The target is an alpha/beta fold hydrolase from Mycobacteriales.

Target sequence: MTSAPAPTREVLDVVTTDGTSFRLHLSPDPGAPTVLVLPAMGMKGKHYRGLADAIAAQGFAVATCDLRAQGESRPALADAPNFGYREMLEIDLPAIIDRLREHTGTDVVHLVGHSLGGQLSLLYAAAHPDAIGSVTVVATGTVFWQAFDRRRRFEILWQTQWIGAVSRTTKRWPGGVAIPAPMAGGVMTDWSMQALTGRYRVRGSDIDYNAALRTLQRPVLMISFAGDPLGPKSTVDHLARRMPAASVSHWHVSGSAPIRSGDHFAWLKDSPALATQVAGWFDTAIGTRRPEQQ

Starting binder sequence: DDDDDVSFFSLLSLFLKMTLRFIKFLSSDDDDNEEAFDRYLDAFLNDDDDDSKAFIKSFNGQMKKRKFFFNFFFFFFLSALR

Co-folded model of the target and the binder:
């Protein structure tokens, strides 16, 4: 036999202590580092298949999933009790990451997060540094209103606080303007508070995530894009300053090659080029892709 | 002297009424908003045909119009507080 069939994605089901279920789609690679890709608001794991395949081609086991109440995760938003960052950080991610560590046999998982998924990746890693080997965040900054340029900052303040007020009152953000997808009211409330204060107060949590971020010592790659209206360089810089103990590398992409800039999503079309650069960073910052080396 | 003749409470009532109607409009079908954004992402990331380009333009136009309408409410309310 001159070829082996490419491994197909494995499905891993995770059920949390509060009965929420997640479906992970894993491209396995025995002995390789394990990556979990976390999506942005309203995006689904399926939108990151190209990225996951590109990272897997660089020699990683790669999993995608949907956030709570999104995509294949259950219950769906219409049937879910309200929730916020605490549930995602303290119920969902521990269950998902522990399942991946157990299944792949790895001591740590590496996180690749887009926007909200990037923020959750950093917050989780800060609180659980022994479970996380590295964090890459893409188009991920704080939405702190003062970190936007002077022409936009009051618009950002108004929009984020109005979204927060609606979401707190109705328990749900309906989508259709600004944040185009429906979201849980608690998520948008926590997001709005971060936009106002520049700090992560995770409501209902006993963990001080701002203090945890200050002590995070894991390698962090931050990738940002010129022309991204939701995550401009200044908001990414603001987030980086919250992590003074971490080894932070920041790649600010402009132009159209090798990776498209200009908005919050276009970089996904250039996933192979992004994956190549992430893998190159991994080799220099982490040093080991395949632990079977003798 | 029209700013003195229009009570703050009358303008606040109008702002709240229009805000509630706008929220109701956005909330009338959460599944439609989710499906529209999902289709937008599929068209934006995966497709390059003329139908996909037209849908992307239509979606962006609708979001821009809704944002303009939303910001107009805020500006109108802010003017009433003066």
């Amino acid at each position: 036999m001159t070829s082996a069939p490419a491994p197909t994605r494995e499905v891993l089901d995770v059920v949390t202590t509060d009965g929420t279920s997640f479906r992970l789609h894993l491209s396995p690679d025995p002995g390789a580092p394990t990556v979990l890709v976390l999506p942005a608001m309203g995006m689904k794991g399926k939108h990151y298949r190209g990225l996951a395949d590109a990272i897997a081609a660089q020699g990683f086991a790669v999993a995608t999933c949907d956030l709570r109440a999104q995509g294949e995760s259950r219950p769906a938003l219409a049937d879910a009790p309200n929730f916020g960052y605490r549930e995602m950080l303290e119920i969902d991610l521990p269950a998902i990451i522990d399942r991946l560590r157990e299944h792949t046999g790895t001591d740590v998982v590496h996180l690749v997060g887009h926007s909200l998924g990037g923020q959750l990746s950093l917050l989780y890693a800060a609180a659980h540094p022994d479970a996380i080997g590295s964090v890459t965040v893409v188009a991920t900054g704080t939405v702190f209103w003062q970190a936007f340029d002077r022409r936009r900052r009051f618009e950002i303040l108004w929009q984020t606080q109005w979204i927060g007020a609606v979401s707190r009152t109705t328990k749900r953000w309906p989508g259709g303007v600004a944040i185009p997808a429906p979201m849980a009211g608690g998520v948008m409330t926590d997001w709005s508070m971060q936009a106002l204060t520049g700090r992560y107060r995770v409501r209902g949590s006993d963990i001080d995530y701002n203090a945890a971020l200050r002590t995070l010592q894991r390698p962090v790659l931050m990738i940002s894009f010129a022309g991204d209206p939701l995550g401009p360089k200044s908001t990414v810089d603001h987030l980086a300053r919250r992590m003074p103990a971490a080894s932070v590398s920041h790649w600010h992409v402009s132009g159209s090659a090798p990776i498209r800039s200009g908005d919050h999503f276009a970089w996904l079309k250039d996933s192979p080029a992004l994956a190549t650069q992430v893998a190159g960073w991994f080799d220099t910052a982490i040093g080991t892709r395949r632990p079977e080396q003798q | 002297d029209d700013d003195d003749d229009v009570s703050f409470f009358s303008l606040l009532s109008l702002f709240l009424k229009m805000t509630l109607r706008f929220i109701k409009f956005l909330s009338s079908d959460d599944d439609d908003n989710e499906e529209a954004f999902d289709r937008y992402l599929d068209a934006f990331l995966n497709d390059d045909d003329d139908d996909s380009k037209a849908f992307i333009k239509s979606f962006n136009g609708q979001m821009k119009k809704r944002k303009f309408f939303f910001n107009f409410f805020f500006f109108f309310f802010l003017s009433a507080l003066r």

Every structure and binding effect described here is a computational prediction rather than a measurement.

Once F59Y is introduced into the binder, its predicted interaction with the target is essentially unaltered. F59, in helix 3, only grazes target P180, and tyrosine does the same. The added hydroxyl finds no partner, and although binder D42 gains a hydrogen bond to target H47, the starting sequence remains the working design.

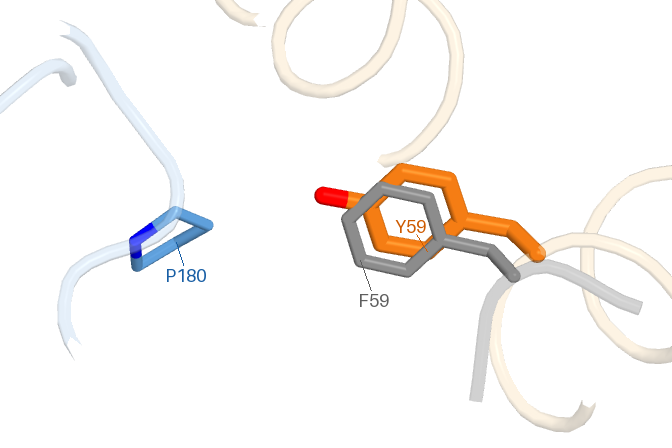
F59Y is shown with target P180, with the old side chain in gray, the new one in orange and the target in blue. Each close-up shows one of several predicted models, with close polar atoms joined by dashes; the text goes by what most predictions agree on, which may be fewer bonds.

As for F37Y+F70L+N71F, this mutant is predicted to bind much like the working design. In helix 2, Y37 keeps the contacts of F37 with target G42, P180 and A181 but loses M43. In helix 3, L70 retains target W162 while giving up W158 and Q159, and position 71 stays marginal. Binder L16 and L20 gain nonpolar contacts, which may offset the losses. The mutations are not kept.

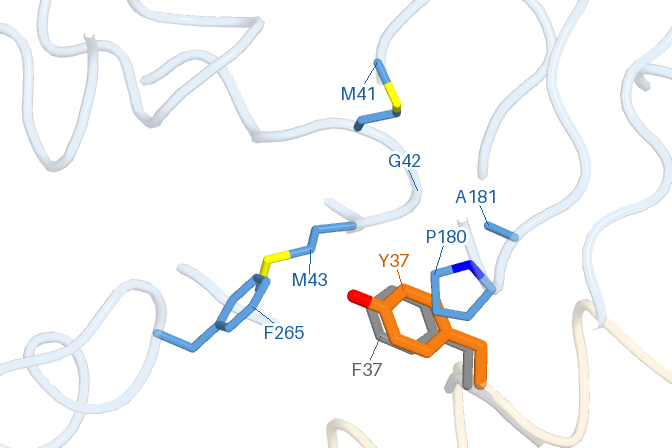
F37Y is shown among target M41, G42, M43, P180, A181 and F265.

The D38E+F44V+F59Y mutant's modelled grip on the target is about as tight as before. In helix 2, E38 preserves the salt bridges to target K44 and K46, though not the hydrogen bond to H47. Binder F44 touches target F265, A266 and K269, whereas the smaller valine reaches only A266, so that ring appears dispensable. Y59 again only brushes target P180, and the working design stands.

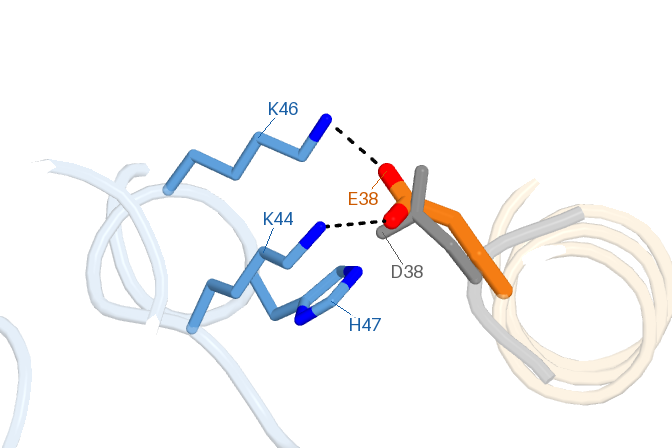
D38E is shown with target K44, K46 and H47.

Tighter binding to the target is computed for L20V+N33P+F44K. In helix 1, L20 has no stable partner, but V20 rests against target T170 and P174. In helix 2, P33 gives up a hydrogen bond to the backbone of target P174 while staying against G175 and P182. Binder K44 trades aromatic packing for a salt bridge with target D263. New packing, charge pairing and the rigidity of proline could each contribute, and all three mutations enter the working design.

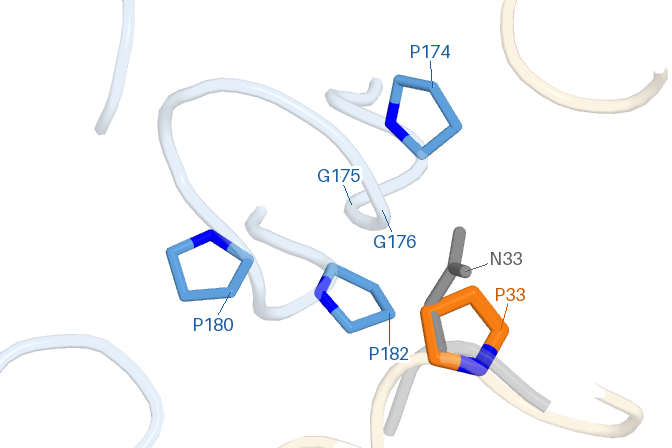
N33P is shown with target P174, G175, G176, P180 and P182.

In this model, L12M+F37G+F59L appears to leave the binder far worse at binding the target. The mutant cannot be placed reliably on the target, so its contacts are unknown. Binder L12 and F59 are peripheral, whereas F37 lies against target G42, P180 and F265. Glycine removes that ring and tends to destabilize helices, making F37G the likeliest cause. The mutant is discarded.

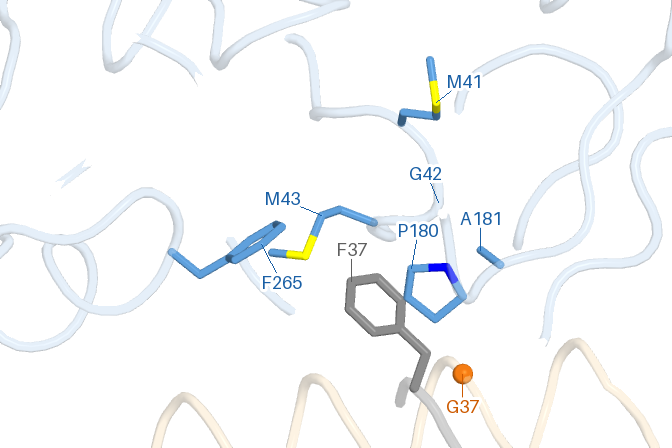
F37G is shown with target M41, G42, M43, P180, A181 and F265.

E34W+F37I+N46D leaves the binder's predicted hold much looser than that of the working design. W34, in helix 2, spreads over target G42, Q70, A181 and P182 but cannot form the salt bridge that E34 makes with target K44. I37 keeps target P180 and adds A181, yet loses G42 and F265. Binder position 46 makes no lasting contact either way. Extra bulk apparently cannot make up for the lost charge and ring, and the set is dropped.

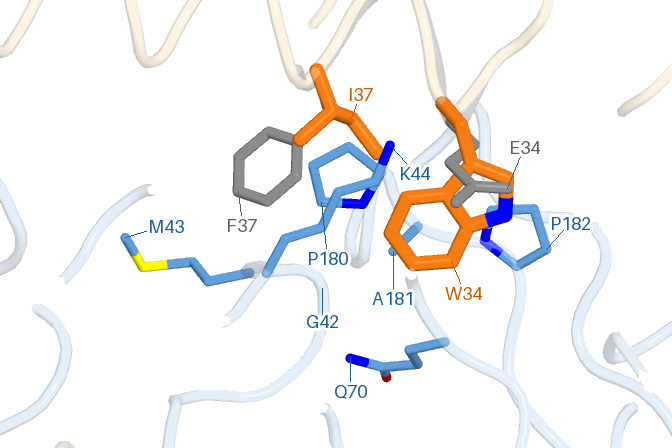
E34W and F37I are shown with target G42, M43, K44, Q70, P180, A181 and P182.

Once K17R+E34D+M63I is introduced, the modelled interaction weakens. R17, in helix 1, loses the lysine's contact with target T169, while D34 preserves the salt bridge to target K44. In helix 3, M63 lies along target G176, V177, A178 and P180, but I63 reaches only G176. A flexible methionine probably follows this loop better than a shorter, branched side chain. The working design is unchanged.

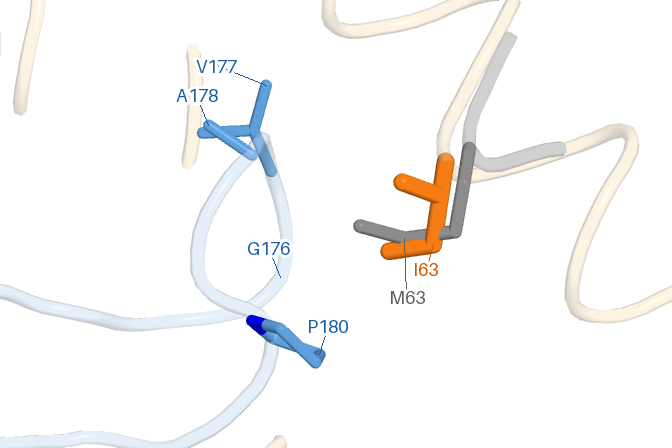
M63I is shown with target G176, V177, A178 and P180.

With L12P+N46R+F70V, the binder is expected to bind about as well as the working design. Binder positions 12 and 46 contribute little contact before or after. V70 keeps target W162 but loses W173 and V177, while binder I23 picks up W162. Position 70 again seems not to need a ring, but nothing is carried forward.

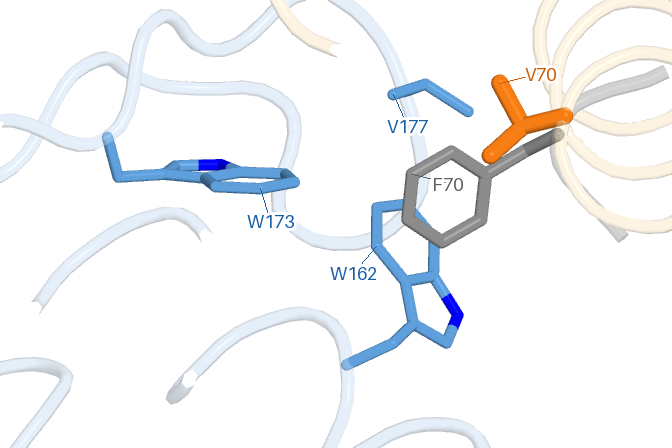
F70V is shown with target W162, W173 and V177.

The D49S+K67M+F70L mutant's predicted grip is tighter than before. In helix 3, M67 exchanges the lysine's salt bridge with target E155 for nonpolar contact with V177 and A178, and L70 keeps only target V177. Loop position 49 stays off the target, but neighboring binder D48 gains a salt bridge to target K269. Methionine plausibly suits the hydrophobic target loop, although its effect is not isolated. This mutant becomes the working design.

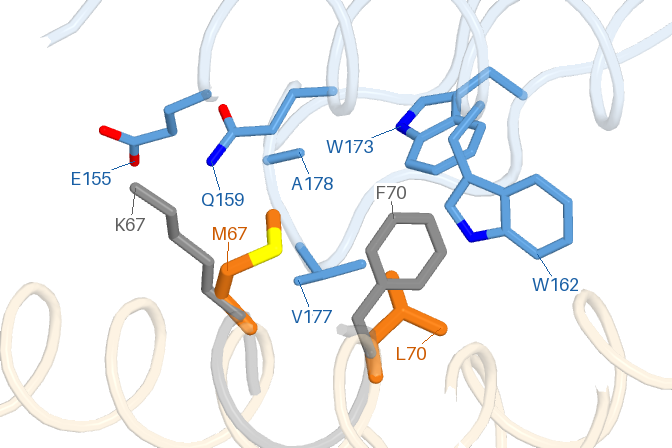
K67M and F70L are shown with target E155, Q159, W162, W173, V177 and A178.

Weaker binding is computed for K17Y+K24M+F74L. In helix 1, Y17 loses target T169 and M24 loses a glancing contact with target P174. In helix 3, L74 still touches target W158 and W162, so its partners alone do not explain the decline. Leucine may fit two tryptophans less well than a ring does, or losing the lysines may matter. The mutant is set aside.

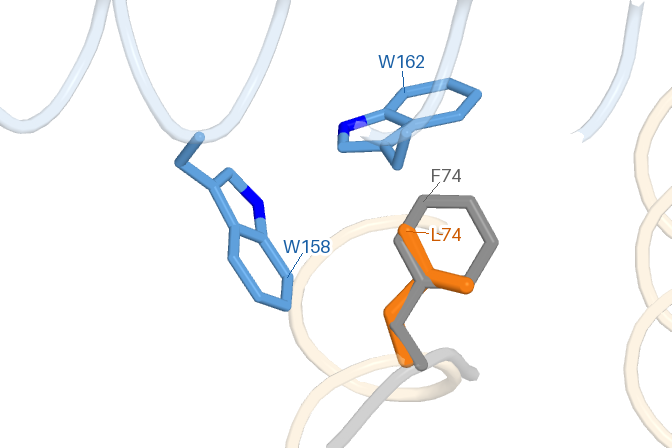
F74L is shown with target W158 and W162.

In this model, I23V+P33R+F75W appears to make the binder worse at binding the target. V23, in helix 1, keeps target P174 and V177 but exchanges W173 for G176. In helix 3, W75 loses the contact of F75 with target W158, and binder L78 lets go of it too. R33 gains a hydrogen bond to the backbone of target P174, which seemingly does not repay the lost tryptophan packing. The working design stays.

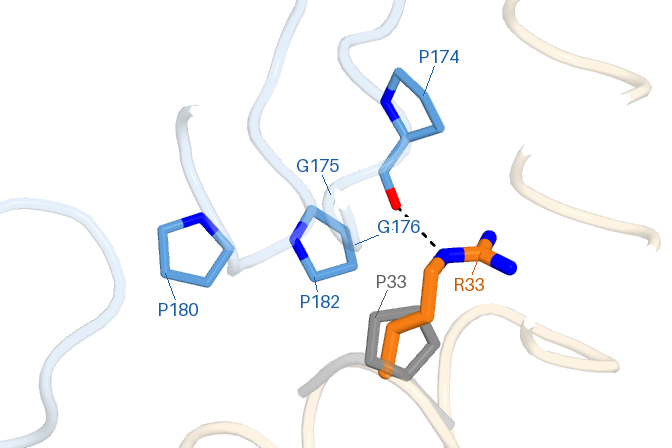
P33R is shown with target P174, G175, G176, P180 and P182.

D31G leaves the binder's computed hold tighter than that of the working design. Neither residue makes stable target contact from this loop between helices 1 and 2, so the effect is presumably indirect. Binder S27 now meets target G176, and binder L78 meets target W162. Glycine's backbone freedom, or removal of a charge, may let the helices settle more closely. D31G joins the working design.

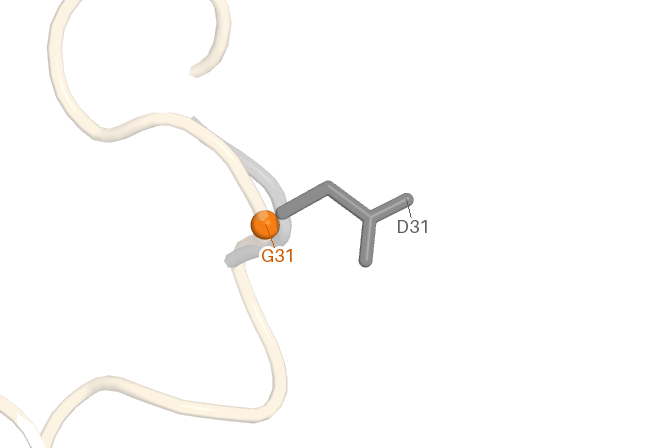
D31G is shown with no target residue near enough to be drawn.

Once T19S+L41H+F74M is introduced, the predicted interaction weakens sharply. In helix 1, S19 lacks the methyl group of threonine and nearly loses target V166. H41, in helix 2, keeps the leucine's partners, target M43, H47 and F265, and M74 stays on target W158 and W162. The cost may lie in chemistry: a polar histidine enters a largely nonpolar patch, and the tryptophans lose an aromatic neighbor. Binder L16, V20 and S27 also shed contacts, and the mutant is rejected.

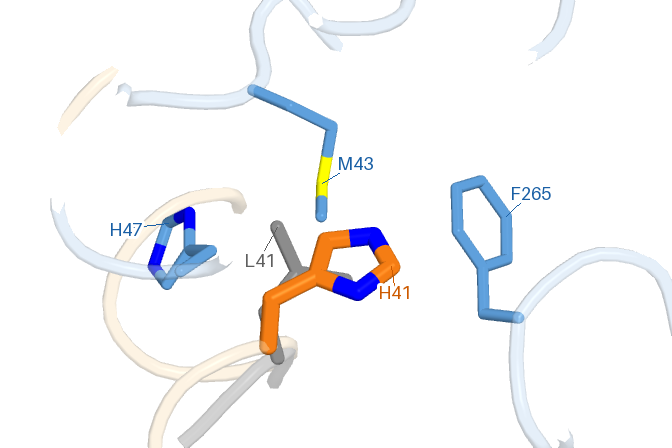
L41H is shown with target M43, H47 and F265.

As for T19L+F37S+K44H, this mutant is predicted to bind more loosely. L19 shifts from target V166 to W162. The small, polar S37 touches only target A181, abandoning G42, P180 and F265. Binder H44 replaces the salt bridge to target D263 with a hydrogen bond and adds a backbone hydrogen bond with target K269. Loss of the ring at 37 is again a likely contributor, and the mutations are not adopted.

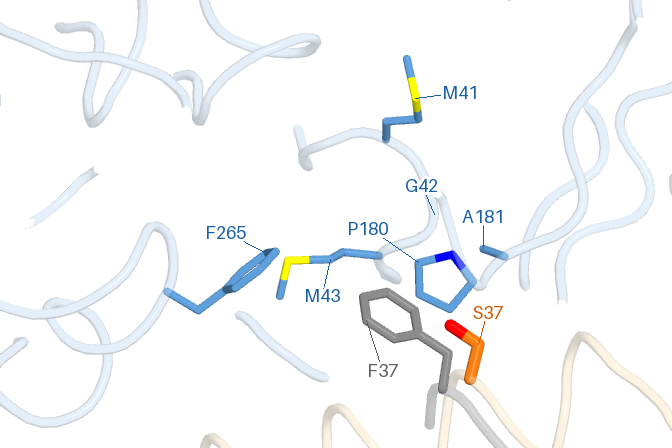
F37S is shown with target M41, G42, M43, P180, A181 and F265.

The R66N mutant's modelled grip is looser than before. In helix 3, both residues hydrogen-bond to the backbone of target G176 and lie against V177, so the local contacts offer no explanation. Elsewhere, the two contacts gained with D31G disappear, although binder F59 and L70 gain others. The length or charge of arginine may help seat the binder, and R66 is retained.

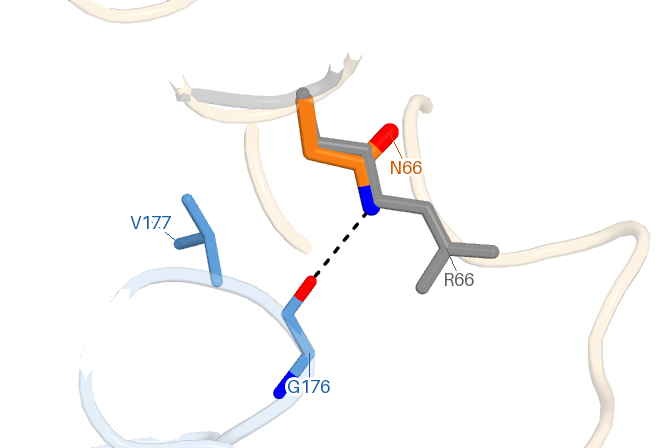
R66N is shown with target G176 and V177.

Much weaker binding is computed for I23V+S27D+D38E. V23 keeps target P174 and gains W162 but loses W173 and V177. D27, also in helix 1, leaves target G176 and only skims P174, perhaps because a carboxylate is poorly suited to this uncharged stretch. E38 keeps both salt bridges and was tolerated in an earlier combination, so suspicion falls on the helix 1 mutations. The mutant is not kept.

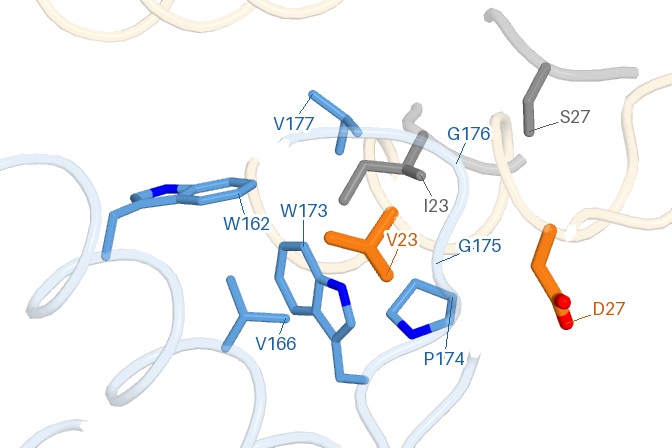
I23V and S27D are shown with target W162, V166, W173, P174, G175, G176 and V177.

The best design overall carries L20V+D31G+N33P+F44K+D49S+K67M+F70L. It is predicted to bind far better than the starting sequence, and its interface is modelled with confidence.

Final binder sequence: DDDDDVSFFSLLSLFLKMTVRFIKFLSSDDGDPEEAFDRYLDAKLNDDSDDSKAFIKSFNGQMKKRMFFLNFFFFFFLSALR

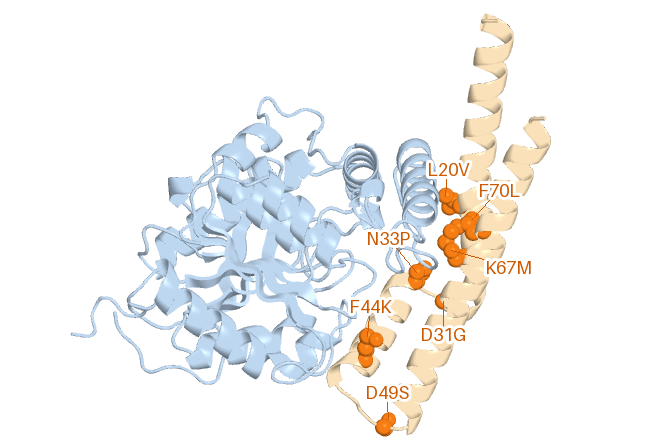
The final complex is shown with the target in pale blue, the binder in pale orange and the side chains that differ from the start as orange spheres.

The predictions favor a binder that covers the target's nonpolar surface around W158, W162, V166 and the loop from W173 to P182. Helix 1 does so mainly with the aliphatic L16, V20 and I23, supported by F15, K17, T19 and a small, neutral S27. Helix 3 supplies flexible methionines at 63 and 67, arginine at 66, and F74 and L78 against the target tryptophans. Position 70 needs no ring, and glycine is preferred to aspartate at loop position 31.

On helix 2, the predictions favor an aromatic ring at 37 and leucine at 41, both against target F265. Complementary charges surround them: acidic residues at binder 34 and 38 for target K44 and K46, lysine at binder 44 for target D263, and binder loop residue D48 for target K269.

The predictions disfavor R66N, which loses ground on its own. With less certainty, because the mutations come in combinations, they also argue against removing the ring at binder 37 or 74, shortening I23, replacing K17 or M63, giving up the acid at 34, and placing histidine at 41 or aspartate at 27.